Engineer: A phenylalanine shares a helix with two lysines in this site on a bacterial YrdC-like domain-containing protein. The design is a 74-residue minibinder that meets it with two helices and a loop.

The target sequence: MIVKIYNENPNPREIERVVSILRDGGILIYPTDTIYGMGCDALNVRAVEKICDLKGINPQKSNLSIICNDLSAISEYAKVDTPTFKLMKRNLPGPFTFILPTTSSLPKIYKNKKTVGIRVPDNPIIREIARALGNPILNTSVKDEEEEIEYITDPELIHEKWSDIAEIVIDGGLGGIEPSTVIDCTSDEPVIVRQGKGVLNL

The starting binder: GESPEERAEREARDAALLERIAPLKARLRVLFKFLFDEADDGGNGVTVEEVDAAHAESERLQAELTALEAKLGQ

In silico complex, binder last:
Amino acid sequence: MIVKIYNENPNPREIERVVSILRDGGILIYPTDTIYGMGCDALNVRAVEKICDLKGINPQKSNLSIICNDLSAISEYAKVDTPTFKLMKRNLPGPFTFILPTTSSLPKIYKNKKTVGIRVPDNPIIREIARALGNPILNTSVKDEEEEIEYITDPELIHEKWSDIAEIVIDGGLGGIEPSTVIDCTSDEPVIVRQGKGVLNL
Amino acid sequence: GESPEERAEREARDAALLERIAPLKARLRVLFKFLFDEADDGGNGVTVEEVDAAHAESERLQAELTALEAKLGQ
């Protein structure tokens, strides 16, 4: 299905519907502050594996990314030293993915690389869903290498393409085409490994 | 391979570790919320010293949690 949800005042009944789908292991497509995302409850290993298979992601070779509703929620899932916390606070919410060491609270599928990407998007819809779910959301991009622009930006066309896979698509308006900026914070100094939409405030 | 007695001993050790872990996790969530809600430069009603102390406690708790969690299932 496809549902319209507004940034200014997300309808609590629609948020509750999305959360119920996520708790059942469903796949969600949602707006972010960058490209539209495809995700699930990050703690539901079967749902995570399903998305990895669909997207051709090998979790042993690639970092998985999760959406948290805010910085306070991150303590459960990632290790954050003081300089990194301050860096993240200056830049989040925003179009950044911070790669951090994992905690034991994440399933083993995240711990093969011992690192996880963290997002707190500048988008109140997906943050409210994560808050109401009470778990982080596994986050991947709807973008494929050979995809037409409209099939990553227009929620009606995204729904048309993914309707057999995603239990629900949230129409939050036209999406972006520029990915998040990725920062590796697993060493002594932060390293920008991909310059995307966000300009990092050091 | 693990005997019933060995399993019982491991489960008892894990239970004791989890009792020590739970309050540290709870405190860490409180610290992260405090650090997120307050100004980094010691804004109104909160001193820089209080913010710095919370960061220091956070790092200490994260180190202790890492050490305790490494012992689980041993």

Analyst: All the structures and outcomes here are computed by a model, and none is measured.

Engineer: What comes of mutating the binder's L to Y at position 18 and K to I at position 33?

Analyst: The pair is expected to reduce affinity, so the start remains the baseline. On the binder's first helix, L18 has no stable contact and K33 only grazes target S72. The candidate cannot be placed reliably, and those sparse contacts don't explain why.

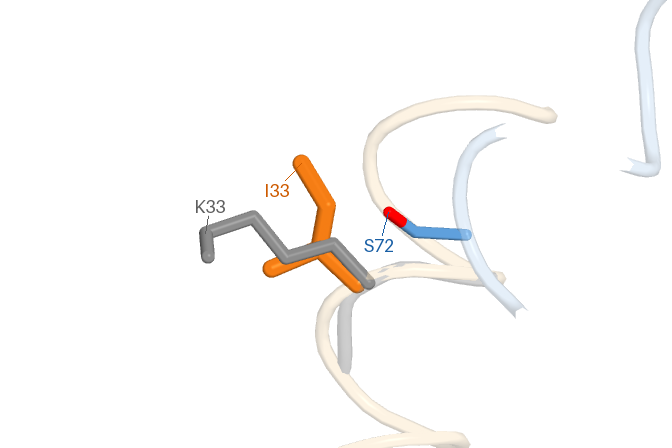
K to I at position 33 near target S72, overlaid on the earlier pose, with the old side chain gray, the new one orange and target residues blue. Only one of the repeated predictions is pictured each time, with dashes for its possible hydrogen bonds; a bond that most other predictions lack is treated as absent in the text.

Engineer: And F to A at position 36?

Analyst: That is expected to enhance affinity greatly, and it becomes the baseline. On the first helix, F36 lies against target D70 and L71, with a backbone hydrogen bond to K89. Alanine keeps only the L71 contact, which suggests the ring is too bulky for this spot.

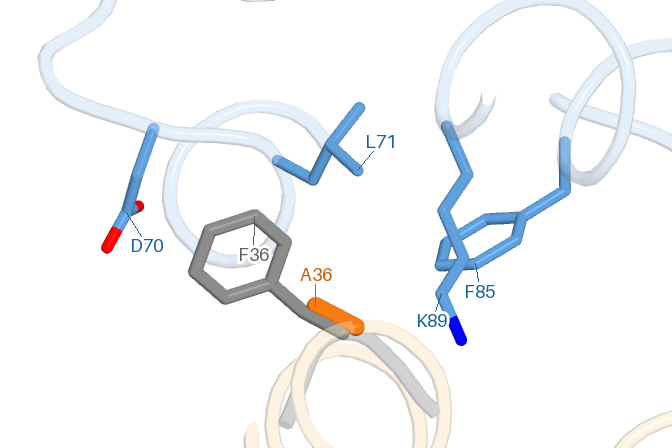
F to A at position 36, with target D70, L71, F85 and K89.

Engineer: How about K to L at position 25?

Analyst: It is predicted to be highly advantageous and is carried forward. This first-helix lysine forms a salt bridge with target E76 and a hydrogen bond to S105, whereas leucine simply rests against E76. Binder L28 leaves target S75, but binder R29 gains a backbone hydrogen bond there, and binder L65 and E69 engage target K79. That resettling may outweigh the lost bonds.

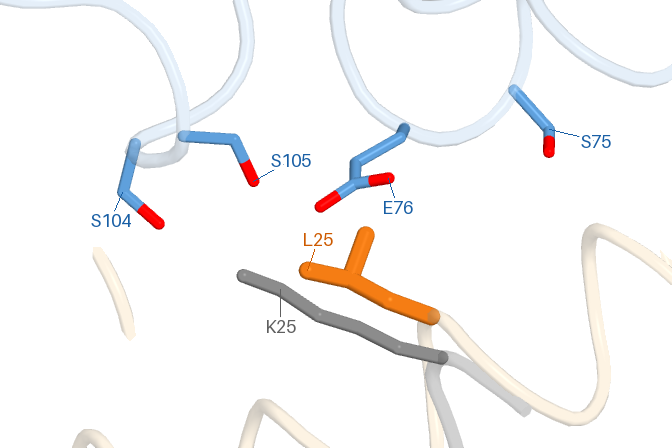
K to L at position 25, with target S75, E76, S104 and S105.

Engineer: Take F to Y at position 32 with L to E at position 65.

Analyst: Together they are predicted to be severely damaging, and the baseline stands. Binder F32 nestles among target S72, S75, V80 and F85, while L65, on the second helix, touches target K79 and T103. No dependable pose emerges. Burying a hydroxyl or a charge could be costly, but neither mutation is isolated.

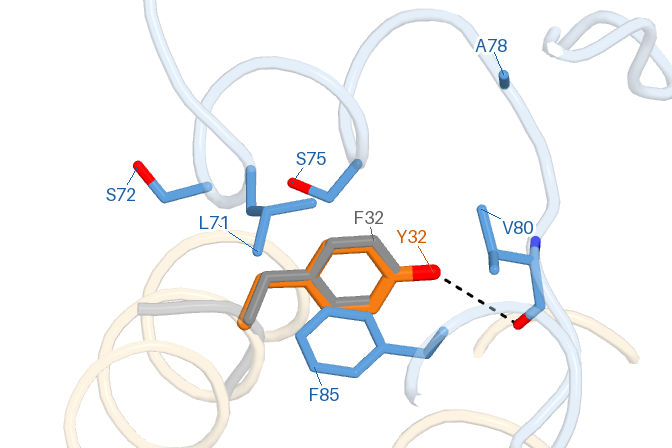
F to Y at position 32, with target L71, S72, S75, V80 and F85.

Engineer: What about E to K at position 59 and Q to T at position 62?

Analyst: This candidate is expected to reduce affinity and is dropped. On the second helix, E59 hydrogen-bonds to the side chain and backbone of target T82, and binder Q62 to the backbone of target V80. Lysine finds no lasting partner, and the shorter threonine leans on target K79 instead. Either loss could matter.

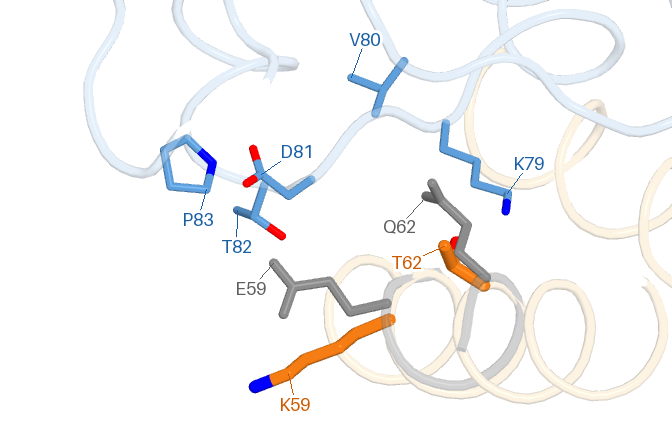
E to K at position 59 and Q to T at position 62, with target K79, V80 and T82.

Engineer: And F to I at position 32 with A to F at position 36?

Analyst: They are expected to reduce affinity sharply, so neither stays. In the baseline, F32 sits by target V80 and F85, and binder A36 by target L71. The candidate has no trustworthy placement. Restoring the ring at 36 undoes an earlier gain, though isoleucine may contribute too.

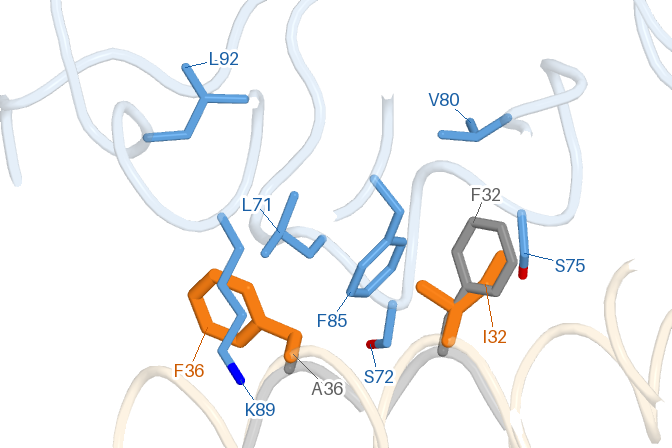
F to I at position 32 and A to F at position 36, overlaid on the earlier pose near target L71, V80 and F85.

Engineer: What does L to H at position 18 do?

Analyst: It is predicted to be tolerated, with essentially no change, so the baseline holds. Leucine has no regular partner, and histidine only brushes target S104.

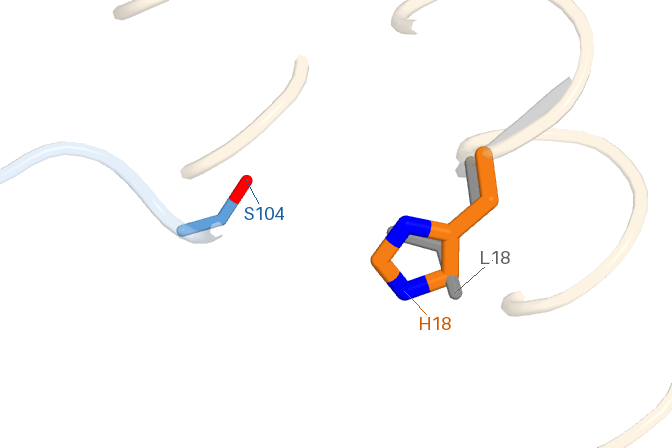
L to H at position 18, with target S104.

Engineer: Suppose L to H at position 18 comes with E to I at position 38.

Analyst: The combination is predicted to be advantageous, and both join the baseline. H18 again just skims target S104, and binder loop residue 38 keeps its backbone hydrogen bond to target K89. Since histidine alone is neutral, isoleucine probably supplies the gain, though the contacts don't show how.

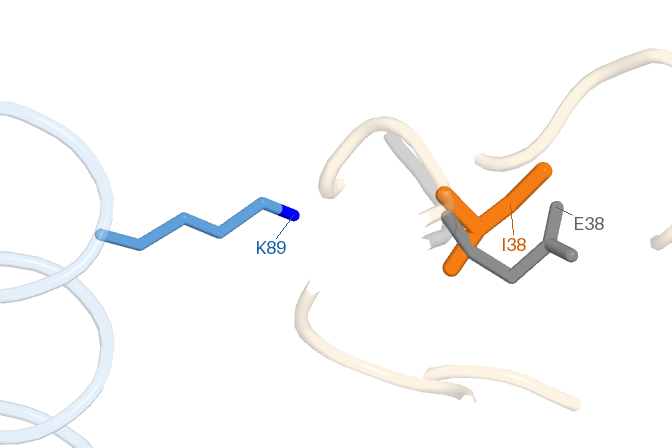
E to I at position 38, with target K89.

Engineer: How does R to W at position 29 fare?

Analyst: It is predicted to be very damaging, so arginine stays. From the first helix, R29 lies along target S72 and A73 and makes a backbone hydrogen bond with S75. With tryptophan the pose is uncertain, perhaps because a rigid double ring cannot follow the flexible arginine's path.

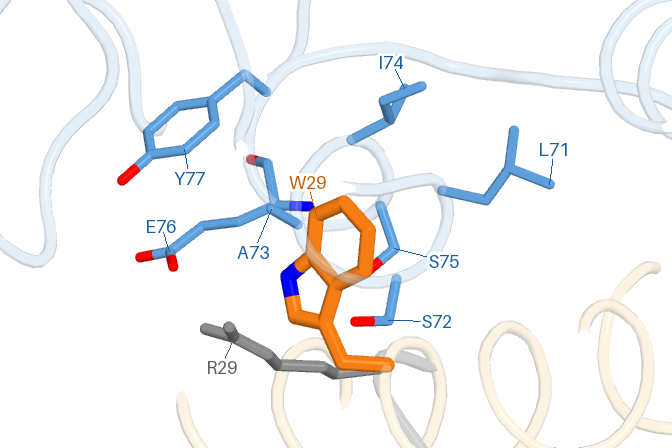
R to W at position 29, overlaid on the earlier pose near target S72, A73, S75 and E76.

Engineer: And F to V at position 32?

Analyst: Valine is expected to reduce affinity greatly and is set aside. Binder F32 spans target L71, S72, S75, V80 and F85, and without it no convincing pose appears. A small branched side chain probably cannot cover the surface that the flat ring fits.

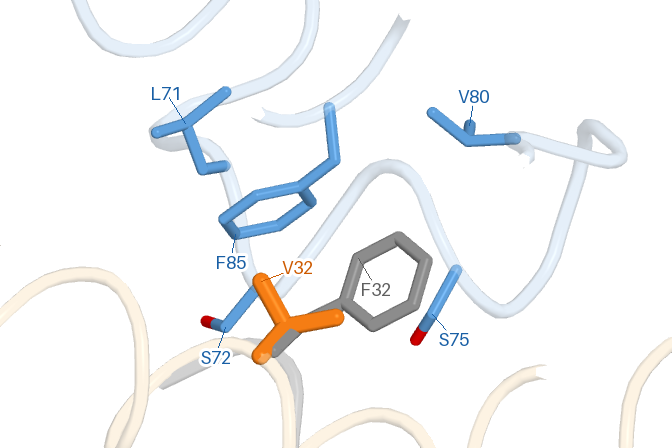
F to V at position 32, overlaid on the earlier pose near target L71, S72, S75, V80 and F85.

Engineer: What about E to K at position 59 alone?

Analyst: The charge reversal is predicted to be tolerated, with no real gain, so the baseline keeps E59. The hydrogen bonds to target T82 vanish without replacement, so they appear dispensable. That points to position 62, or the combination, in the earlier pair, although the baseline has since changed.

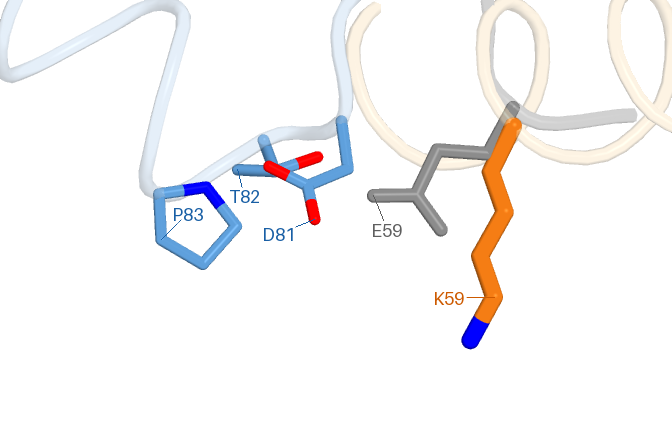
E to K at position 59, with target D81, T82 and P83.

Engineer: Consider L to M at position 25 with R to T at position 29.

Analyst: These are predicted to be strongly damaging and are not kept. Binder residue 25 shifts from target E76 to T103. Threonine hydrogen-bonds to target S75 but loses arginine's contact with S72 and A73. It may be too short, though methionine could share the blame.

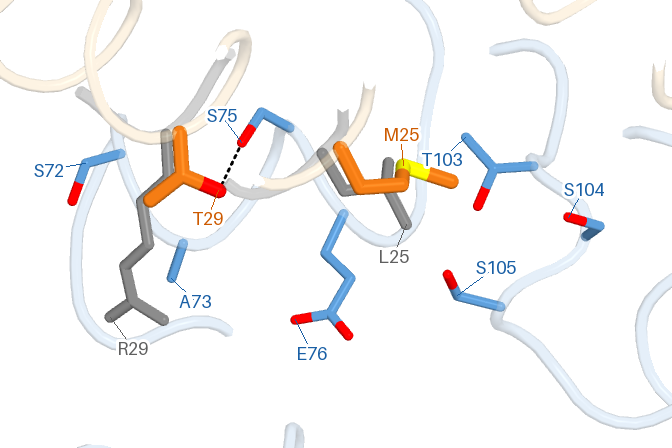
L to M at position 25 and R to T at position 29, with target S72, A73, S75, E76 and T103.

Engineer: And F to K at position 32 with T to I at position 66?

Analyst: That candidate is expected to reduce affinity steeply, leaving the baseline in place. It removes both the ring lying against target V80 and F85 and the second-helix threonine that hydrogen-bonds to target K79, and its placement is unresolved. A charge probably suits the nonpolar patch poorly, but the two effects can't be separated.

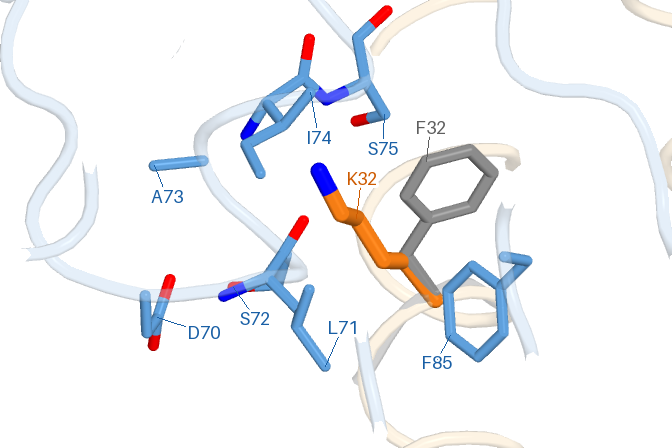
F to K at position 32, overlaid on the earlier pose near target L71, S72, S75 and F85.

Engineer: What follows from I to V at position 38 and N to D at position 44?

Analyst: Affinity is expected to stay about level, and the baseline is unchanged. In the binder's loop, valine preserves the backbone hydrogen bond to target K89, and residue 44 has no persistent contact either way. Binder D40 loses touch with target K86 at no evident cost.

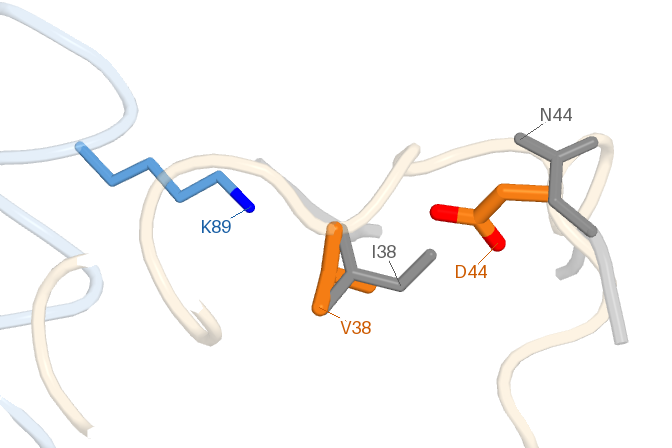
I to V at position 38 and N to D at position 44, with target K89.

Engineer: How about D to Y at position 40?

Analyst: It is predicted to be highly damaging, so aspartate remains. In the loop, D40 rests on target K86 and forms a salt bridge with K89. With tyrosine the binder adopts another pose, where that residue meets target N63, S65, T97 and V182 and makes backbone hydrogen bonds with T140 and S141. The small acid plausibly helps hold the loop by the lysines.

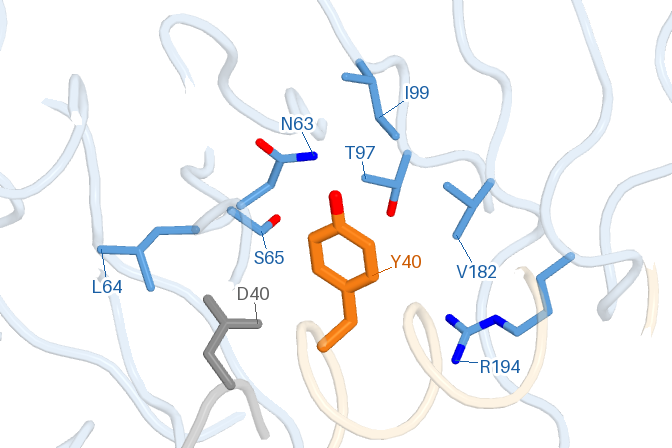
D to Y at position 40, with the old binder overlaid on the new pose near target N63, S65, T97 and V182.

Engineer: And K to I at position 33 with A to L at position 36?

Analyst: The pair is expected to reduce affinity substantially and is discarded. Residue 33 still only grazes target S72, while leucine reaches beyond target L71 to S72, F85 and K89. Binder A39 and Q62 pick up contacts with target K89 and K79 respectively, but binder R29, L35 and I38 lose their backbone hydrogen bonds. Bulk at 36 may disturb the fit, though it isn't isolated here.

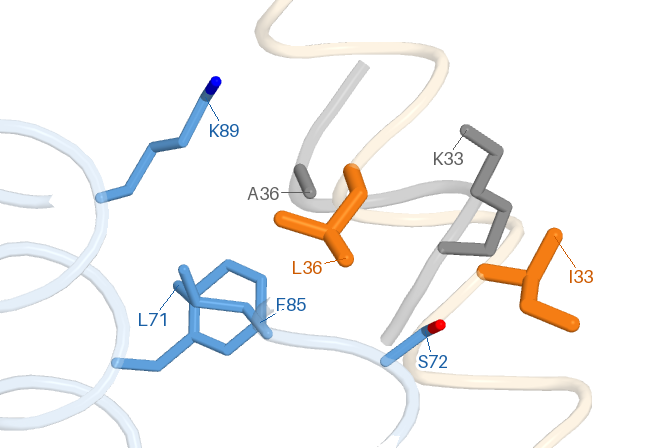
K to I at position 33 and A to L at position 36, with target L71, S72, F85 and K89.

Engineer: What of R to K at position 29 with L to V at position 65?

Analyst: This is predicted to be damaging, and the baseline stays. Lysine retains the backbone hydrogen bond with target S75 and the contact with S72, but loses A73. Valine gives up leucine's contact with target K79. Both side chains are shorter, and either loss of reach might be responsible.

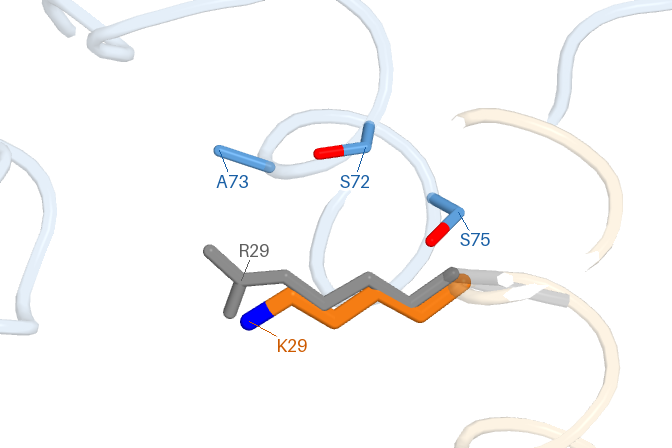
R to K at position 29, with target S72, A73 and S75.

Engineer: And L to H at position 35?

Analyst: Histidine is expected to reduce affinity greatly, so leucine is retained. On the first helix, L35 presses against target F85 and makes a backbone hydrogen bond to K89. The candidate yields no reliable pose, possibly because a polar ring is a poor partner for that phenylalanine.

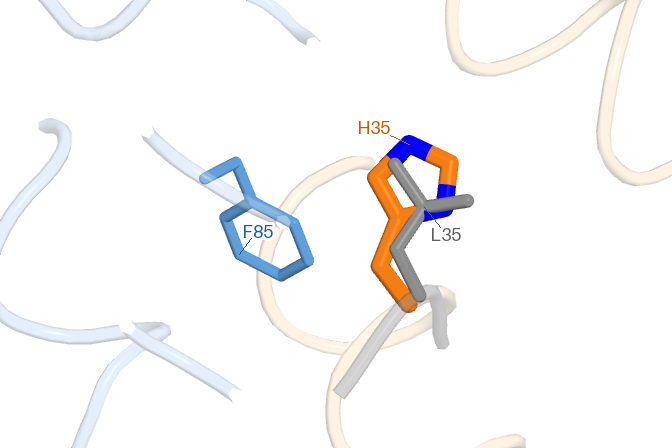
L to H at position 35, with target F85.

Engineer: Which candidate comes out best overall?

Analyst: The one combining L to H at position 18, K to L at position 25, F to A at position 36 and E to I at position 38. Together these are expected to enhance affinity greatly over the start, and the interface is modelled with confidence.

Its sequence: GESPEERAEREARDAALHERIAPLLARLRVLFKFLADIADDGGNGVTVEEVDAAHAESERLQAELTALEAKLGQ

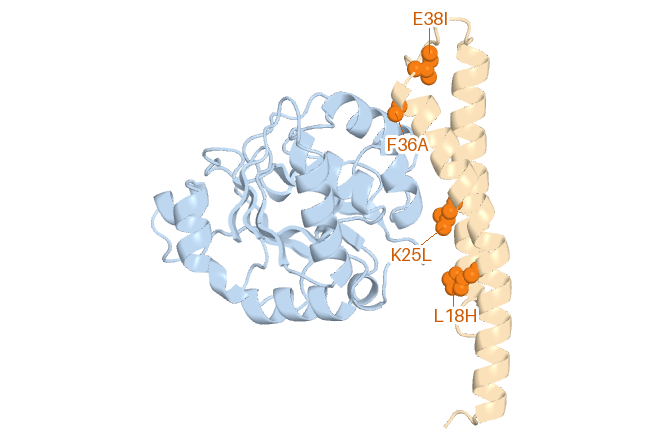
The whole final complex, with the target pale blue, the binder pale orange and side chains that differ from the start as orange spheres.

Engineer: So what does this target want from a binder?

Analyst: The predictions favor a first helix with phenylalanine at 32 against target L71, V80 and F85, and leucine at 35 beside that same F85. Around these, they favor a small alanine at 36, leucine over lysine at 25, and a long, flexible arginine at 29. In the binder's loop, they prefer a branched nonpolar residue at 38 and aspartate at 40, facing target K89. On the second helix, the best candidate keeps H55 against target F85, Q62 bonded to target V80, and its own L65, T66 and E69 around target K79, though none of these is varied alone. Binder position 59 appears more forgiving.

The predictions argue against replacing the ring at 32, putting histidine at 35, adding bulk at 36, or placing large aromatics at 29 or 40. Extra contacts alone do not signal higher predicted affinity.